The target is legumin type B from Vicia faba.

Target sequence: GLEETICSLKIRENIAQPARADLYNPRAGSISTANSLTLPILRYLRLSAEYVRLYRNGIYAPHWNINANSLLYVIRGEGRVRIVNSQGNAVFDNKVRKGQLVVVPQNFVVAEQAGEEEGLEYLVFKTNDRAAVSHVQQVFRATPADVLANAFGLRQRQVTELKLSGNRGPLVHPQSQSQSN

Starting binder sequence: DEDEELMEELFAGYAYGLNDDQAKKARKAARKIADIIQDAIENDEILSDDDQIEEFKDRLRELRDVFREAQQ

Predicted starting complex, target first:
Amino acid sequence: GLEETICSLKIRENIAQPARADLYNPRAGSISTANSLTLPILRYLRLSAEYVRLYRNGIYAPHWNINANSLLYVIRGEGRVRIVNSQGNAVFDNKVRKGQLVVVPQNFVVAEQAGEEEGLEYLVFKTNDRAAVSHVQQVFRATPADVLANAFGLRQRQVTELKLSGNRGPLVHPQSQSQSN
Amino acid sequence: DEDEELMEELFAGYAYGLNDDQAKKARKAARKIADIIQDAIENDEILSDDDQIEEFKDRLRELRDVFREAQQ
Repeated sequence: GLEETICSLKIRENIAQPARADLYNPRAGSISTANSLTLPILRYLRLSAEYVRLYRNGIYAPHWNINANSLLYVIRGEGRVRIVNSQGNAVFDNKVRKGQLVVVPQNFVVAEQAGEEEGLEYLVFKTNDRAAVSHVQQVFRATPADVLANAFGLRQRQVTELKLSGNRGPLVHPQSQSQSN
Repeated sequence: DEDEELMEELFAGYAYGLNDDQAKKARKAARKIADIIQDAIENDEILSDDDQIEEFKDRLRELRDVFREAQQ
């Protein structure tokens, strides 16, 4: 009835507004998620979705879906998408543009970087109504420093710097080149 | 443009009193989308071709049509 109509309108406004996104970085972009917790019909469809908006040069840091395959459809702009399989080999590394459709299998690592002129906007459909995503910064932040130092042959200071970079979150803007050299 | 409107309408979602027939149609379309993904994975196809893109969009239009029906 009317209650359902009002509810639908509020959901549309919330998802479309960048400031109400699940993840937001004012320089890099936003990610909005729809799953069965917010839209019960998705449990019946066994799907969830993400709407990703990357501003010019914005980066979605390496991440992977732990319980779903996904389908990425570019709705505006262009950018680079790199996909790496579970063996560590790149299986895709190309520019994608409006109208293109890319499959990202479960557990393959993907990263996206928007182009410098128009950014990159895309929708991701995922084959789980409660799809979950992990990203590389979380893993490094959460792993004990001595474990990382031994695993990579790094000194403690290098590990500390790596773990601190993980506090930026998964949407990042590229650092400008500096004259440090 | 038509792709942007289709995606915005679907992504916005609709709160949802689907009857049994509408629910079955929606689930069938969603399953076919999942089949597109599974077929691509089985054939090691990351970038979809034009036929796969059109099939995907047809399934999205079916979902949109069911959701529009439910609002009437």

All structures and binding effects described here are computer predictions, not laboratory measurements.

## Mutant 1: A23->N

A23, in the binder's second helix, rests against target Y44. With asparagine in its place, the mutant ranks far worse than the starting design. N23 only grazes target I41 and Y44. A methyl group probably suits this hydrophobic patch better than a larger, polar amide that needs hydrogen-bond partners.

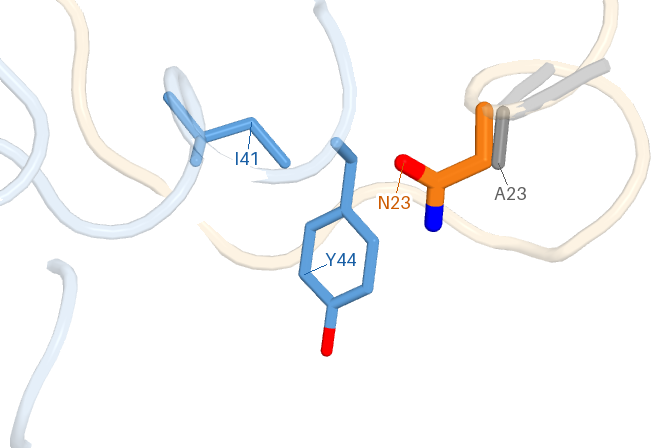
A23->N beside target I41 and Y44, with the old side chain gray, the new one orange and target residues blue. Dashes in these pictures mark polar contacts in a single prediction; the discussion ignores those that don't recur across predictions.

## Mutant 2: E9->N + L47->S

Binder E9, in helix 1, has no lasting target contact, while loop residue L47 brushes target F92, Q100, L101 and V102. Predicted affinity falls sharply. The binder can no longer be placed reliably, so its new contacts are unknown. Asparagine may weaken the helix and serine removes hydrophobic bulk, but their effects cannot be separated.

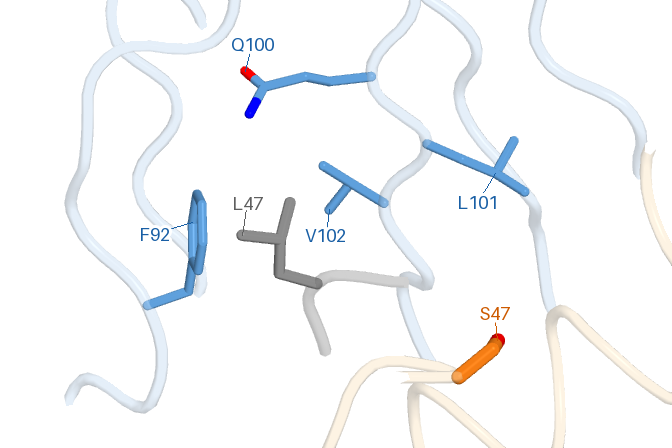
L47->S with target F92, Q100, L101 and V102.

## Mutant 3: E9->G

This swap changes only binder E9, which holds on to nothing on the target. The mutant ranks far worse, and its position on the target becomes uncertain. Contacts do not explain this, though flexible glycine may destabilize helix 1.

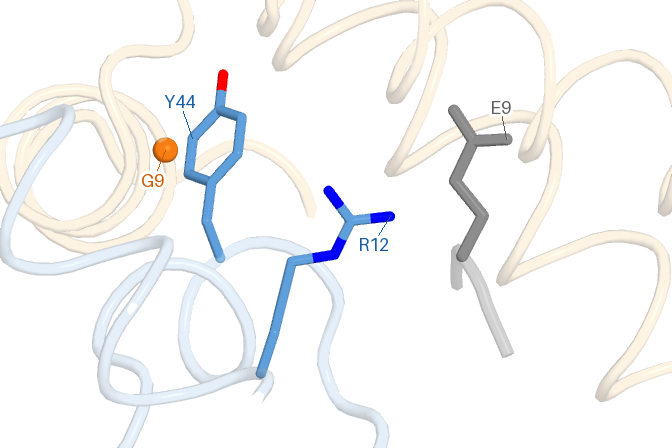
E9->G shown with target R12 and Y44.

## Mutant 4: A12->V + A30->L

Two binder alanines grow: A12 in helix 1, which skims target I11 and I15, and A30 in helix 2, which nestles against target L45 and L47. The result is a steep fall in predicted affinity, with no dependable binding arrangement. Leucine may overfill a snug site, or beta-branched valine may strain the helix.

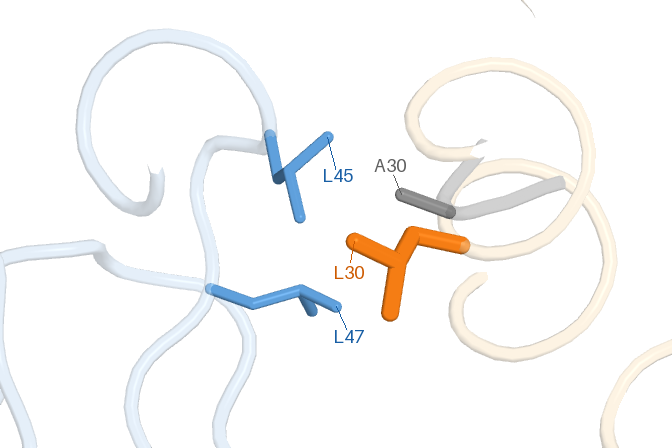
A30->L next to target L45 and L47.

## Mutant 5: I46->H

Binder loop residue I46 lies against target V91, F92 and P105, and its backbone hydrogen-bonds to that of target V103. The histidine version ranks worse. The binder shifts, and H46 instead leans on target R12 and hydrogen-bonds to it. The polar ring is probably a poor substitute for isoleucine on the original hydrophobic patch.

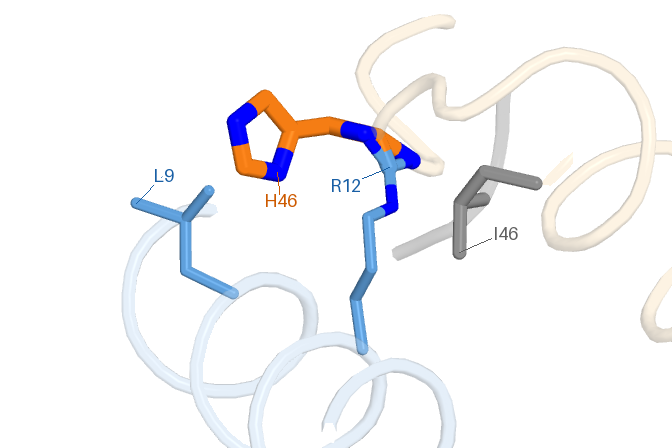
I46->H with target L9 and R12.

## Mutant 6: R27->S + K57->M

Binder R27, in helix 2, lies along target Y44, and K57, in helix 3, lightly touches target Y73. Predicted affinity falls, leaving the starting sequence as the best design so far. The binder docks differently, with M57 against target I41 and L45, and S27 just reaching target Y73, G99 and L101. Losing the long arginine, adding a hydrophobic methionine, or both may favor this other orientation.

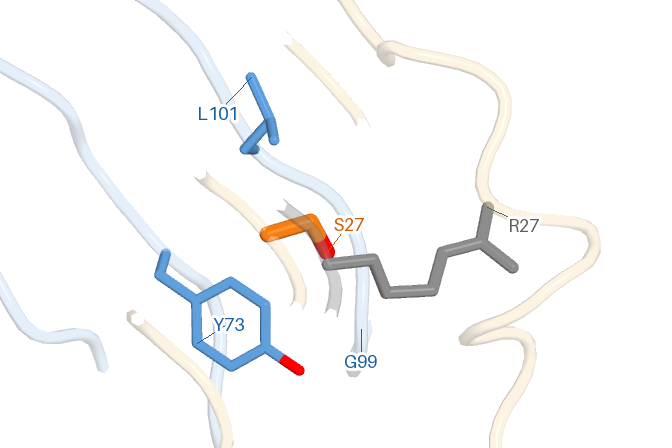
R27->S with target Y73, G99 and L101.

## Mutant 7: F11->I

F11, in the binder's first helix, sits among target I15, S32, A49, E50, Y51 and L123. Isoleucine here ranks far worse, and no trustworthy placement emerges. Being hydrophobic is apparently not enough: a shorter, branched side chain probably cannot cover the same surface as the flat ring.

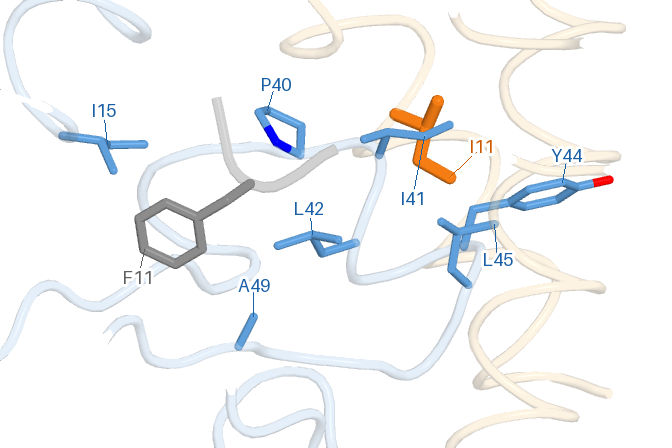
F11->I with target residues including I15, L42 and A49.

## Mutant 8: Y14->L

Binder Y14, also in helix 1, makes only glancing contact with target S8, R12 and I41. Predicted affinity rises, and this mutant becomes the best design so far. L14 settles against target L39 and L42. A compact aliphatic side chain likely fits these leucines better than a bulky ring tipped with a hydroxyl.

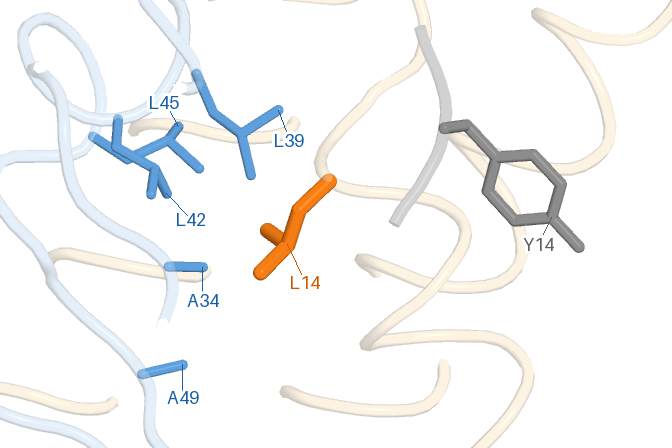
Y14->L with target A34, L39, L42, L45 and A49.

## Mutant 9: A12->K + A34->K + F56->Y

In the binder carrying L14, A12 has no persistent target contact, and A34 in helix 2 grazes target T127. Binder F56, in helix 3, presses on target L71, Y73, L101 and F125. The combination ranks better, and all three swaps carry forward.

K12 just reaches target A16, while Y56 keeps the old ring's partners. K34 lies against target L47 and hydrogen-bonds to the backbone of target L45. Elsewhere, binder F11 gains target T33, and binder E8 meets target Y51, though near the like-charged target E121. Lysine's hydrocarbon stem and polar tip make K34 a plausible contributor, but no swap is tested alone.

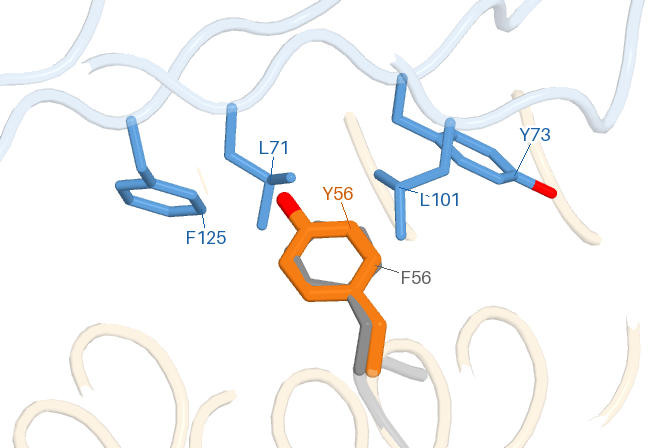
F56->Y among target L71, Y73, L101 and F125.

## Mutant 10: D3->K + K24->W + Y56->F

Binder D3, in helix 1, touches and hydrogen-bonds to target Y73, and K24, in helix 2, brushes target Y44. Binder Y56 covers target L71, Y73, L101 and F125. Together, these swaps make predicted affinity fall a long way.

The new residues keep the same partners, so their contacts do not explain the fall. Along helix 1, however, binder E4, M7 and E8 lose their packing with target I75, Y73 and Y51, respectively. Reversing a charge near the helix's start, where acidic residues are usually stabilizing, may be involved.

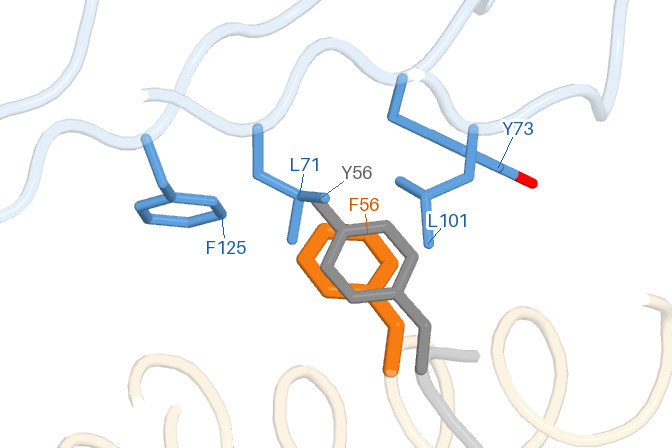
Y56->F among target L71, Y73, L101 and F125.

## Mutant 11: M7->Y + R27->Y

Binder M7, in helix 1, fits against target Y73, I75 and L123. Binder R27 rests on target Y44 and hydrogen-bonds to its backbone, close to the like-charged target R46. The double tyrosine mutant ranks far worse.

Y7 retains methionine's partners, but Y27 trades the Y44 interactions for contact with target L45. Binder E8 also loses target Y51, and binder F11 loses target S32. The missing hydrogen bond could matter, as could a rigid ring nudging helix 1 where methionine can bend.

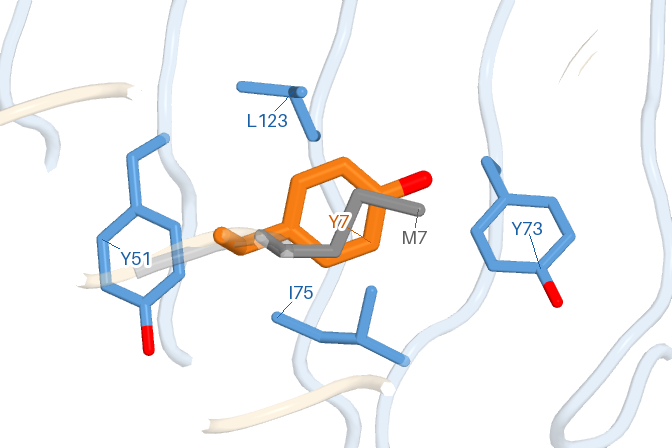
M7->Y with target Y51, Y73, I75 and L123.

## Mutant 12: I41->G + E45->D + I46->D

Binder I41, in helix 2, contacts target N69, V103 and P105. In the following loop, E45 skims target V103, while I46 pairs with the V103 backbone and covers target V91, F92 and P105. Predicted affinity falls heavily, and the binder finds no convincing placement. Removing one isoleucine's side chain and giving the other position a charge probably leaves this hydrophobic patch without a suitable partner.

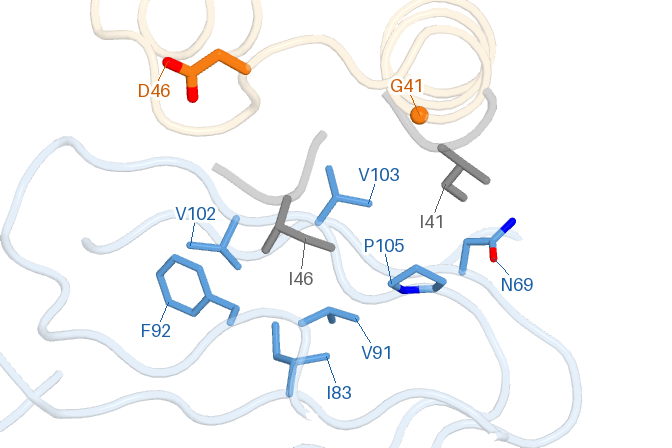
I46->D and I41->G with target residues including N69, V91, F92, V103 and P105.

## Mutant 13: A15->H + I36->A

Binder A15, in helix 1, lightly touches target L39, as binder I36, in helix 2, does target L71. The ranking is essentially unchanged, and neither swap is kept. H15 now rests on target L39, while A36 has no regular partner. Among other changes, binder E4 gains a salt bridge to target K98 and binder A40 loses target V103. Gains and losses may cancel.

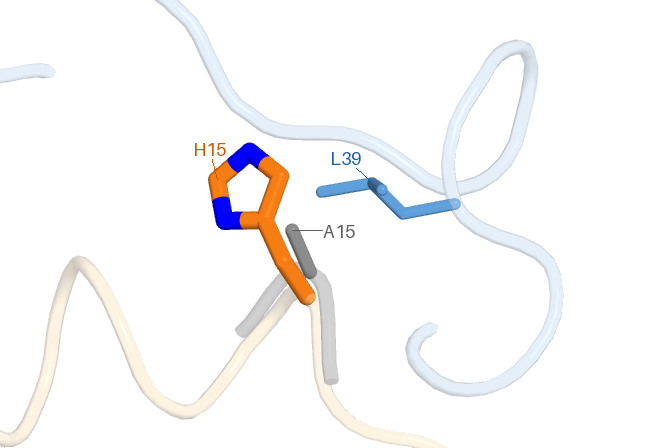
A15->H beside target L39.

## Mutant 14: F11->I + K12->L

In the best design so far, binder F11 contacts target I15, S32, T33, A34, A49, E50, Y51 and L123, while binder K12 grazes target A16. This pair of swaps ranks far worse. Binder I11 keeps only target I15, Y51 and L123, and binder L12 leans on target R12. Since F11->I alone also ranks far worse in mutant 7, losing the ring is the likelier cause.

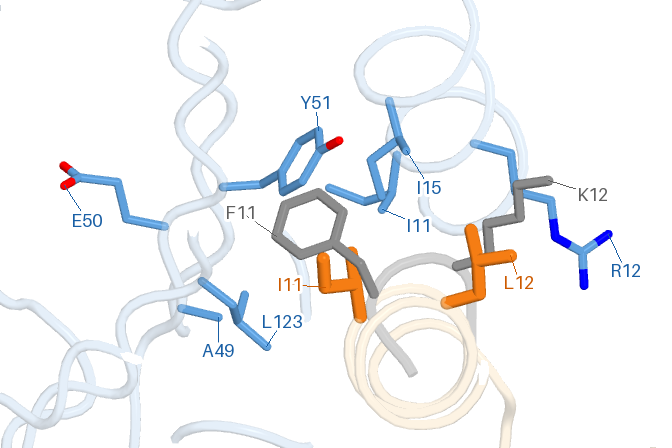
F11->I + K12->L with target residues including R12, I15, Y51 and L123.

## Mutant 15: I37->A + S48->L

Binder I37, in helix 2, touches target L71 and T127. Binder loop residue S48 rests against target L101 and hydrogen-bonds to its backbone. Predicted affinity rises, and both swaps are kept.

A37 still contacts target L71. L48 gives up serine's side-chain hydrogen bond but preserves the backbone pairing, and it lies across both target L101 and V103. The added hydrophobic contact may explain the rise, although helix-friendly alanine could also contribute.

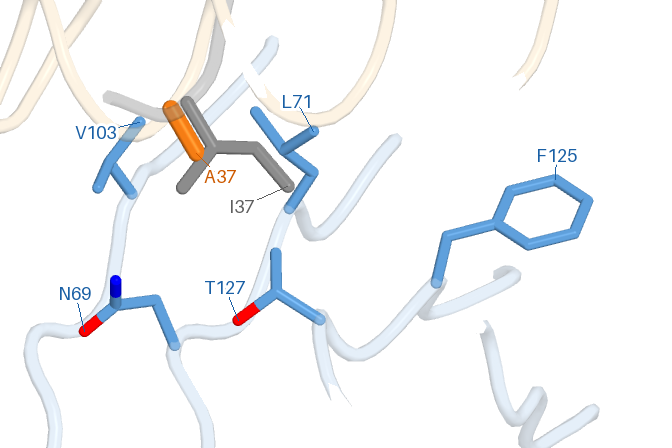
I37->A with target N69, L71, V103, F125 and T127.

## The final design

Mutant 15 is the best overall. It carries A12->K + Y14->L + A34->K + I37->A + S48->L + F56->Y, ranks far better than the start, and has a confidently predicted interface.

Final binder sequence: DEDEELMEELFKGLAYGLNDDQAKKARKAARKIKDIAQDAIENDEILLDDDQIEEYKDRLRELRDVFREAQQ

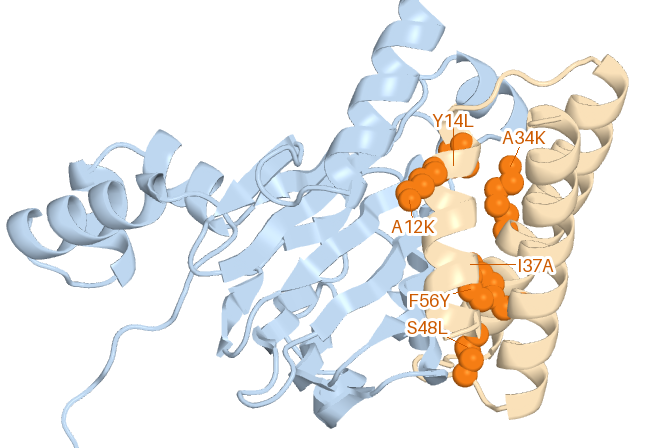
The final complex, with the target pale blue, the binder pale orange and side chains that differ from the start as orange spheres.

## What this target wants

The predictions favor hydrophobic side chains matched in shape to each patch. On binder helix 1, that means phenylalanine at 11 against target I15, Y51 and L123, and leucine at 14 near target L42. Small A23 suits target Y44, and binder I46 suits target V91, F92 and P105. Single swaps support each of these choices.

Other preferences are less certain because they come from combined swaps. On the binder, they are flexible M7, small A30 and A37, long R27 and K34 reaching target Y44 and L45, hydrophobic I41 and L48 around target V103, and aromatic Y56 over target L71 and Y73. The modelled interface also keeps backbone hydrogen bonds from binder positions 46 and 48 to target V103 and L101.

The predictions argue against polar replacements at binder positions 23 and 46, against losing the ring at 11, and against glycine at 9, where even a residue with no steady target contact appears to matter.